Binder design against fish dual specificity protein phosphatase 23

A loop histidine was the most distinctive residue of the site on this target, dual specificity protein phosphatase 23 from teleost fish. Its ring lay between a methionine and a second histidine, with a phenylalanine and several charged side chains nearby. All structures and binding outcomes here were predictions, with no affinity measurements behind them.

Target sequence: MASSAPHNFSWVESGKLAGLALPKMTCEYQYLLDNGIKHLVCLCERKPPYYDSCPELQLHHIKIVDFTPPSPSQIDRFLSIVEEANSKGEGVGVHCMHGHGRTGTMLACYLVKTKKISGIDAINEIRRLRRGSIETHEQEKAVVQFYQRTK

Starting design, a 68-residue minibinder: QEYTEEEEATALLMLKFFIYENKKRIPPGKREKYFERFVKRTERFWGDKPVSEKFRKKLRDLFEKLLQ

Folding the sequences together gives this model.
């Protein structure tokens, strides 16, 4: 069976962390595995379709209400999942509906932590790498607040 | 430039999931607001490609049907 990339798939840090839109077919999960992603973080209210057809891919469900920011504990949980997976040489994908708002917010927090840059610089960099990232002022504030509490 | 058949099918599927996730937070008085948010998000997702009036009608018909 041929694999195909989920829409809006791109690496923020190759082999470690990628963003994507909602996966909708089993071949998209196989694409993740074929590219070294063993962990998928779902930020949607509901788990993506057919996620359980691919048991080698571990799903982590961190529900964030659409158009809203992650809580501090949700950010911390996401970053822990990435760190643990990466320590084992395994990649992580993170998705919401379109891979823009909720996904971009988490990706920016990853950059704040791993690159030691400001919240604003992380927002700008994620938007450069993934057009349309981070949809609301509240989501931007969450990244800036994460920087402030962890600098 | 118009949406391809695959782009339209993807957008319609995403609308179904959008509604399924948000139905309890879309009271009758906020339906137009949420529909417009979805259309704008769709346009942004496809590189700021405008949703034609014809495709907009398809989206609206499905949106109304699923919120019944």
């Amino acid at each position: 069976m041929a694999s195909s990339a989920p829409h809006n798939f791109s690496w923020v840090e190759s082999g470690k962390l990628a963003g994507l839109a909602l996966p909708k077919m089993t071949c998209e999960y196989q694409y993740l595995l074929d590219n070294g992603i063993k962990h998928l973080v779902c930020l949607c209210e509901r788990k993506p379709p057919y996620y359980d057809s691919c048991p080698e891919l571990q799903l982590h469900h961190i529900k964030i209400v659409d158009f809203t920011p992650p809580s501090p504990s949700q950010i911390d949980r996401f970053l822990s999942i990435v760190e643990e997976a990466n320590s084992k040489g395994e990649g992580v994908g993170v998705h919401c509906m379109h891979g823009h708002g909720r996904t971009g917010t988490m990706l920016a927090c990853y950059l704040v932590k791993t690159k030691k840059i400001s919240g604003i610089d992380a927002i700008n960099e994620i938007r450069r790498l993934r057009r349309g990232s981070i949809e609301t002022h509240e989501q931007e504030k969450a990244v800036v607040q994460f920087y402030q509490r962890t600098k | 430039q118009e949406y391809t058949e695959e782009e339209e099918a993807t957008a319609l599927l995403m609308l179904k999931f959008f509604i399924y996730e948000n139905k309890k937070r879309i009271p009758p008085g906020k339906r137009e607001k949420y529909f417009e948010r979805f259309v704008k998000r769709t346009e942004r997702f496809w590189g700021d490609k405008p949703v034609s009036e014809k495709f907009r009608k398809k989206l609206r018909d499905l949106f109304e049907k699923l919120l019944q």

The binder met the target mainly with two helices. The first laid F17 against the target's L22, P49 and M97, while the second set F45 beside that histidine, H98, and formed salt bridges from R41 to the target's D66 and E135. Each variant was compared with the working design, the best up to that point.

The R37E/R44G variant showed greatly reduced predicted binding and could not be placed reliably on the target. R37 had rested on the target's F67, and R44 on its H100 and G132. Reversing one charge may have hurt, as may substituting glycine, which offers no side chain and tends to weaken helices.

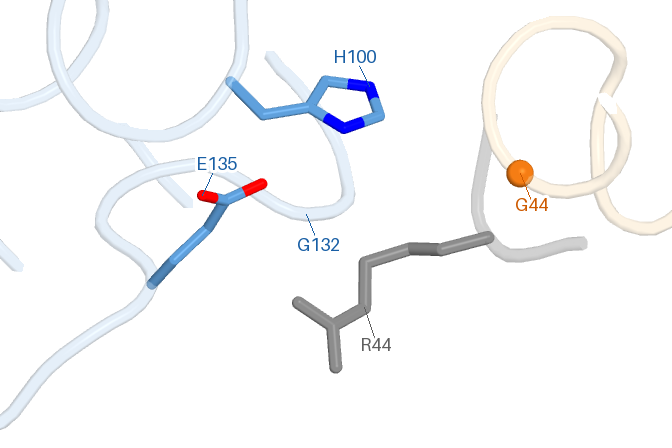
R44G near target H100, G132 and E135, with the old side chain in gray, the new in orange and the target's residues in blue. Only one of the repeated predictions is pictured each time, with dashes for its possible hydrogen bonds; the text goes by what most predictions agree on, which may be fewer bonds.

When R37Q and F45H were modeled, the complex was strongly destabilized. Q37 still reached the target's F67, but H45 kept only its H7 and H98, giving up N8, A21 and H100. The binder's R44 and W46 also lost contacts. A polar ring may have suited this patch poorly, though neither mutation was tested alone.

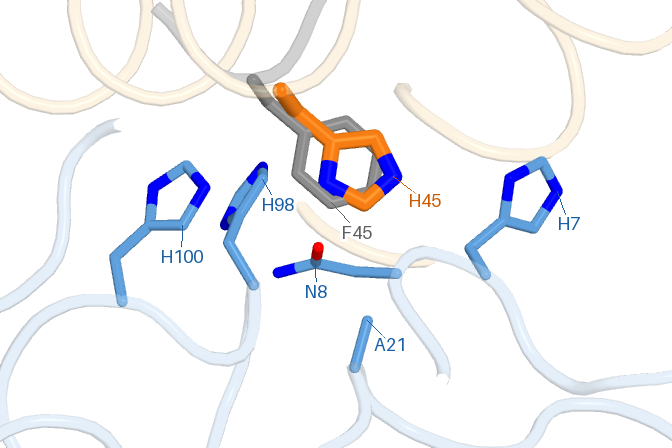
F45H with target H7, N8, A21, H98 and H100.

In the predictions, E21Y with W46S appeared to compromise binding severely, leaving no trustworthy arrangement. E21 had lain against the target's C44, E45 and M97 and hydrogen-bonded to the E45 backbone, a fit that bulky tyrosine might not reproduce. Serine also removed the ring that had met the target's H7.

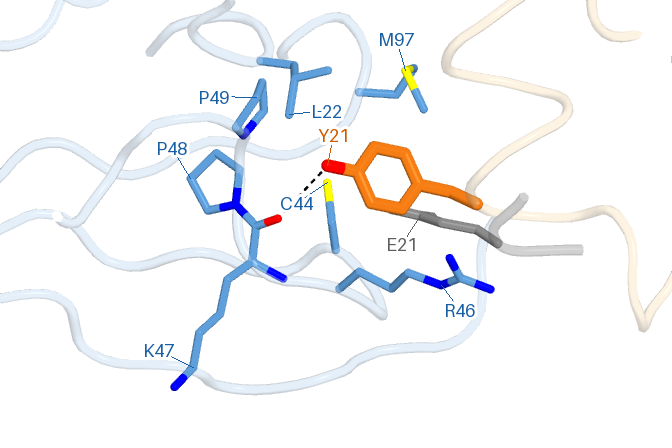
E21Y with target L22, C44, R46, K47, P48, P49 and M97.

For the E21R/F45H variant, predicted binding deteriorated sharply. With no dependable model of the complex, the cause stayed uncertain, but arginine could not accept a hydrogen bond as glutamate could, and histidine again made position 45 more polar.

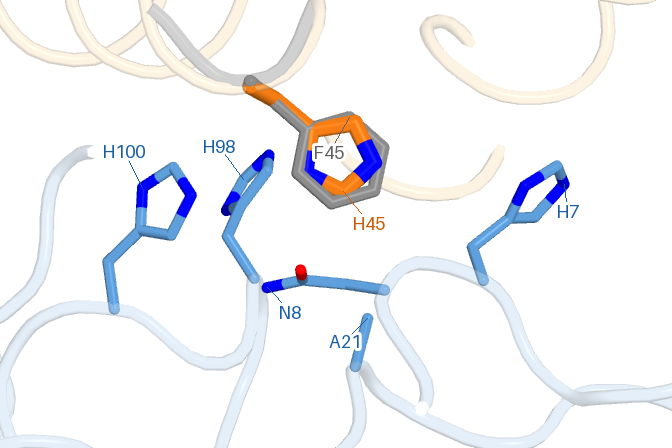
F45H, overlaid on the earlier design's pose, with target H7, N8, A21, H98 and H100.

The M14Q/F45V variant showed much weaker predicted binding and no well-defined pose. M14 and F45, on different helices, had both touched the target's H98. Polar glutamine and short valine may together have withdrawn too much nonpolar surface from it.

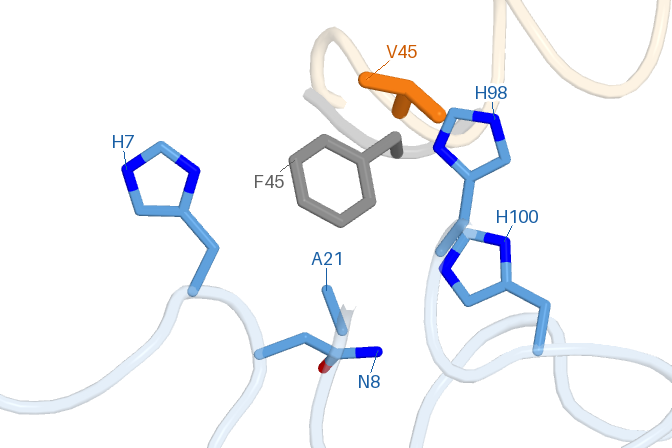
F45V with target H7, N8, A21, H98 and H100.

When L13F and M14Y were modeled, the complex was greatly stabilized, and this became the working design. F13 added the target's L22 to leucine's contact with K24, and Y14 spread from H98 alone to L22, K24 and M97 as well. The binder's F17 traded the target's P49 for C44 and R46, while F18 gained M97. The two rings plausibly covered more of this largely nonpolar stretch, including the lysine's hydrocarbon stem.

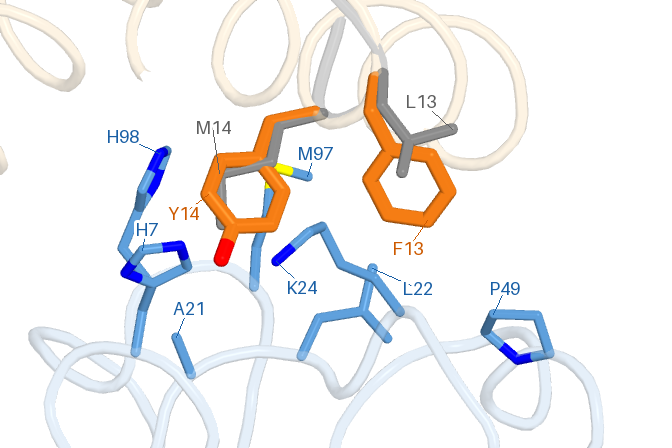
M14Y and L13F with target H7, A21, L22, K24, P49, M97 and H98.

Computationally, E21K with R25L appeared to damage binding badly, and no convincing complex emerged. In the working design, E21 formed a salt bridge with the target's R102, and R25 another with its E45. The mutations removed both charge pairings. Although E21 also sat near the acidic E45 and D66 of the target, making it positive brought no evident benefit.

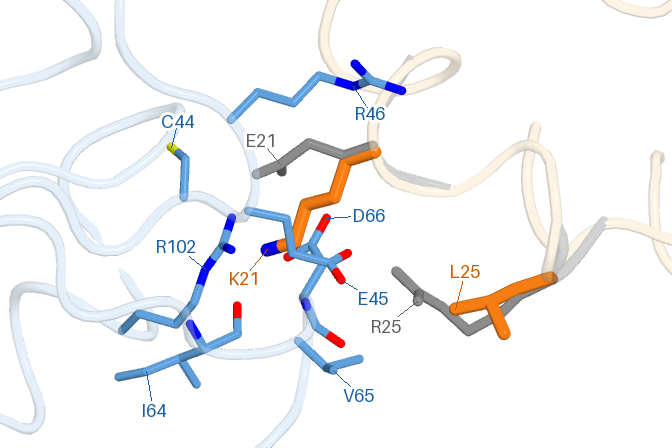
E21K and R25L, overlaid on the earlier design's pose, with target C44, E45, R46, I64, V65, D66 and R102.

For the F17Y/F45Y variant, predicted binding fell steeply. Y17 hydrogen-bonded to the backbone of the target's R46 instead of packing against that residue, and Y45 bonded to its H7 but left A21. The binder's R44 and W46 lost contacts too. The new bonds perhaps failed to repay the cost of taking two hydroxyls out of water.

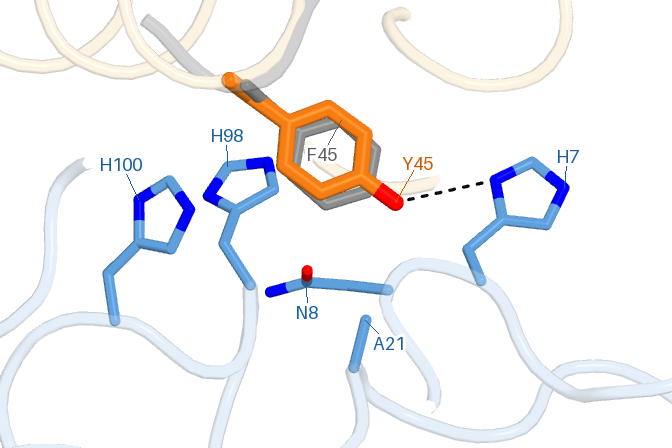
F45Y with target H7, N8, A21, H98 and H100.

The Y14I/F45Y variant showed reduced predicted binding. Of tyrosine's partners on the target, I14 kept only M97, while Y45 held H7 and H98 but lost N8, A21 and H100. Isoleucine was probably too short to span the surface that the ring had covered, and a few gains elsewhere did not compensate.

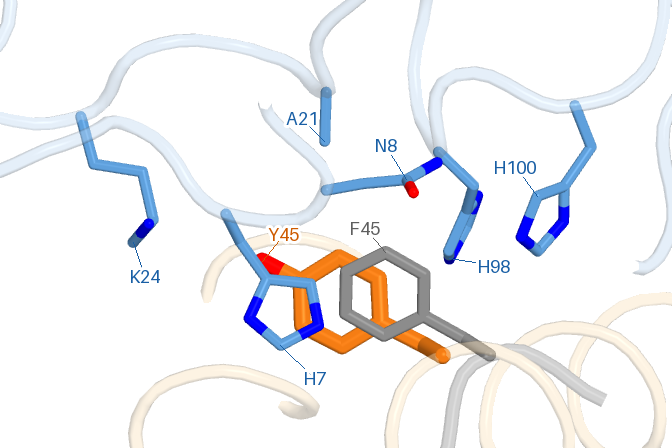
F45Y with target H7, N8, A21, K24, H98 and H100.

When T10Q and F18V were modeled, the complex was so destabilized that the binder's position became uncertain. T10 had touched the target's K24, and F18 had bridged its F67 and M97. Valine likely could not span that gap, though the longer glutamine may have contributed.

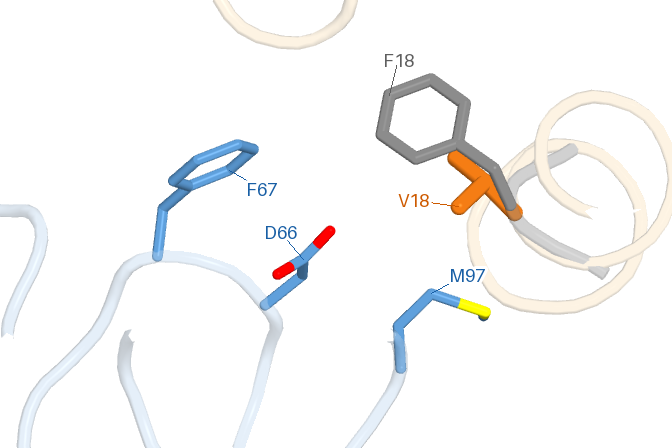
F18V with target D66, F67 and M97.

By the calculations, Y14W with R44H appeared to compromise binding. W14 lost the target's K24 but gained H7, A21 and a hydrogen bond to the L22 backbone, while the binder's F45 lost A21. H44 bonded to the target's R131 but gave up H100 and arginine's bond to the G132 backbone. Those losses may have outweighed the wider reach of tryptophan.

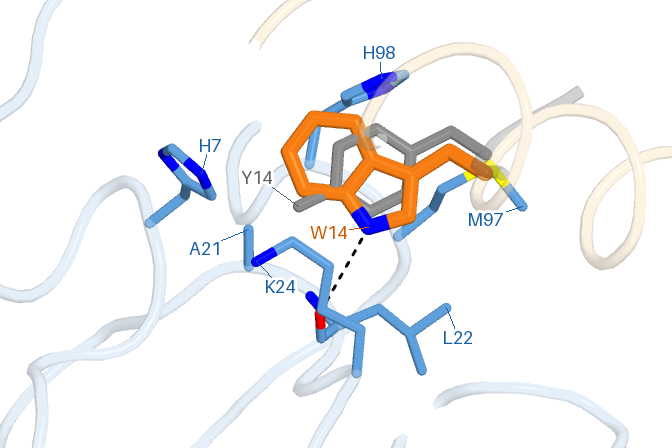
Y14W with target H7, A21, L22, K24, M97 and H98.

For the R37Y/F45Y variant, binding was predicted to deteriorate greatly. Y37 still lay on the target's F67, and Y45 kept its partners apart from N8 while adding a hydrogen bond to H7. These small shifts did not explain so large a drop, although every variant carrying Y45 had fared poorly.

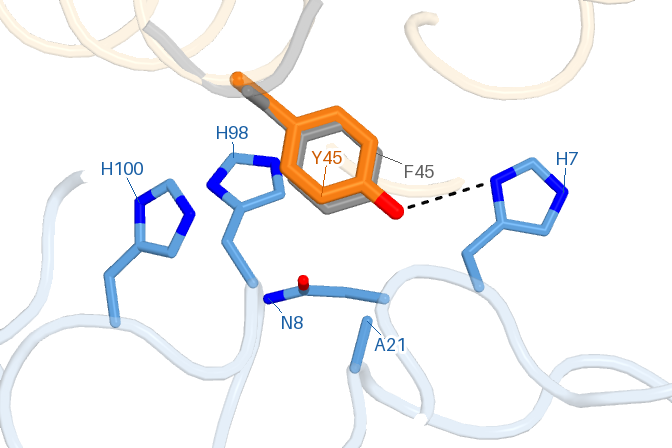
F45Y with target H7, N8, A21, H98 and H100.

The Y34W/F45L variant showed improved predicted binding and was carried forward. Y34 had made no consistent contact, whereas the larger W34 reached the target's F67. L45 kept the target's H7, N8 and H98 but released A21 and H100. The binder's Y14 and R25 gained hydrogen bonds to the target's L22 and D66 backbones, respectively, although R25 lost its salt bridge and F13 and Y14 shed some packing. The new aromatic contact may have helped, with leucine perhaps tolerated because it was nonpolar and longer than valine.

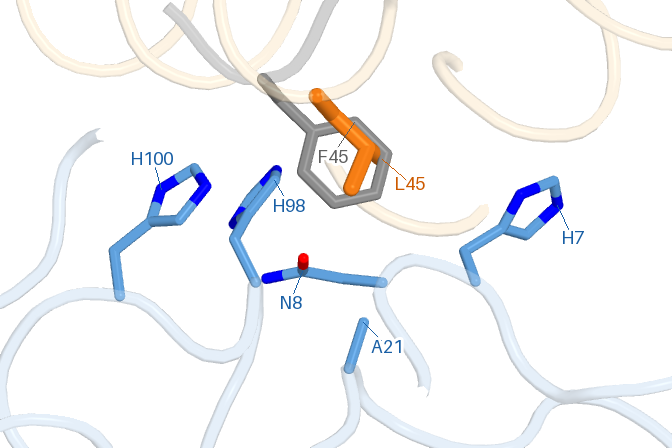
F45L with target H7, N8, A21, H98 and H100.

When Y20E and R44Y were modeled, the complex was stabilized, and both entered the working design. E20 kept tyrosine's contact with the target's R46 and added a salt bridge to it. Y44 covered the target's R131 as well as H100 and G132, and the binder's R41 gained H100. Both mutations plausibly suited these basic surroundings, one supplying an opposite charge and the other replacing a like charge with a broad ring.

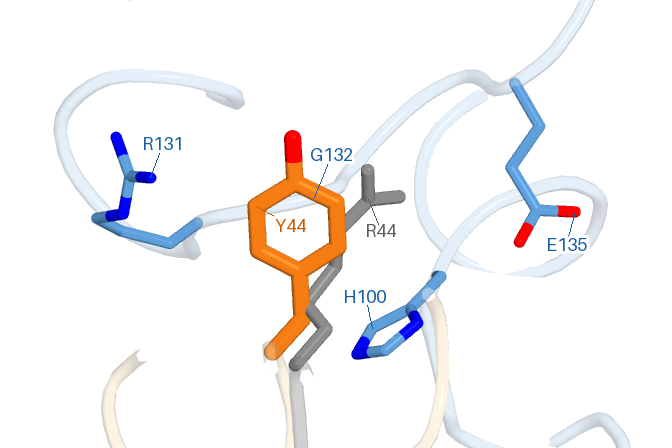
R44Y with target H100, R131, G132 and E135.

In the models, K16D with W46F appeared to be neutral for binding and was not kept. Neither residue at position 16 engaged the target consistently, and either ring at 46 only grazed its H7, which probably explained the indifference.

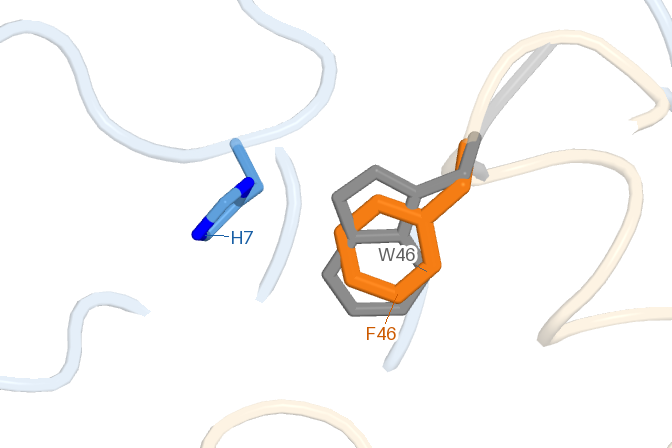
W46F with target H7.

For the F13E/N22W variant, predicted binding dropped drastically, with no credible placement of the binder. F13 had lain against the target's K24, and N22 had hydrogen-bonded to its D66. Glutamate might have paired with the lysine but sacrificed the ring, while tryptophan may have been too bulky beside the aspartate.

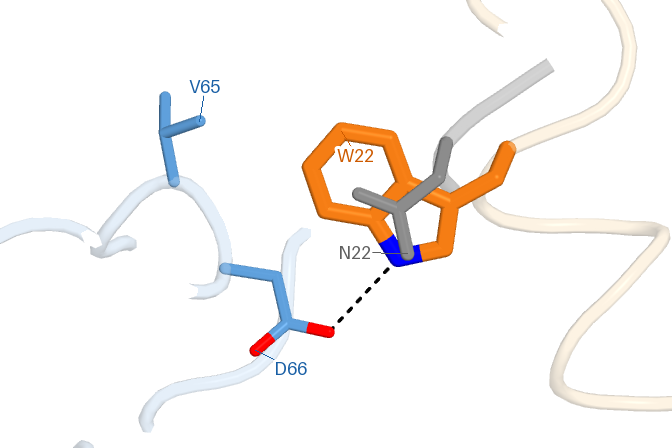
N22W with target V65 and D66.

The best design overall carried L13F, M14Y, Y20E, Y34W, R44Y and F45L. It was predicted to bind far better than the start, with a confidently modeled interface.

Final design: QEYTEEEEATALFYLKFFIEENKKRIPPGKREKWFERFVKRTEYLWGDKPVSEKFRKKLRDLFEKLLQ

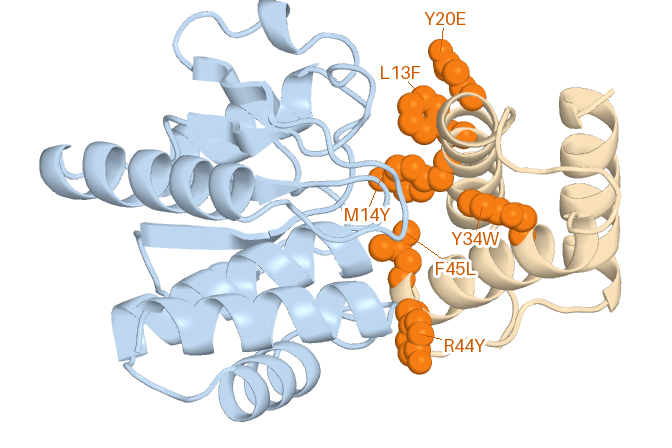
The final complex, with the target in pale blue, the binder in pale orange and side chains that differ from the start as orange spheres.

Mutations always came in pairs, so preferences at single positions remained inferences. The predictions favored broad nonpolar coverage of the target's loops: aromatic binder residues at 13 and 14 over L22 and K24, phenylalanine at 17 against L22 and M97, and rings at 18 and 34 against F67. On the second helix they favored tyrosine at 44 over the target's H100, R131 and G132, and leucine or phenylalanine at 45 against its H7, N8 and H98.

The favored polar contacts paired binder E20 with target R46, E21 with R102, N22 and R25 with D66, R41 with D66 and E135, and D48 with R131, although R41 and D48 were never varied. The predictions disfavored variants that replaced the binder's E21 or R37, shortened 14 or 18, put glycine or histidine at 44, or put histidine, tyrosine or valine at 45. Added hydrogen bonds did not reliably improve predicted binding, especially where packing was lost.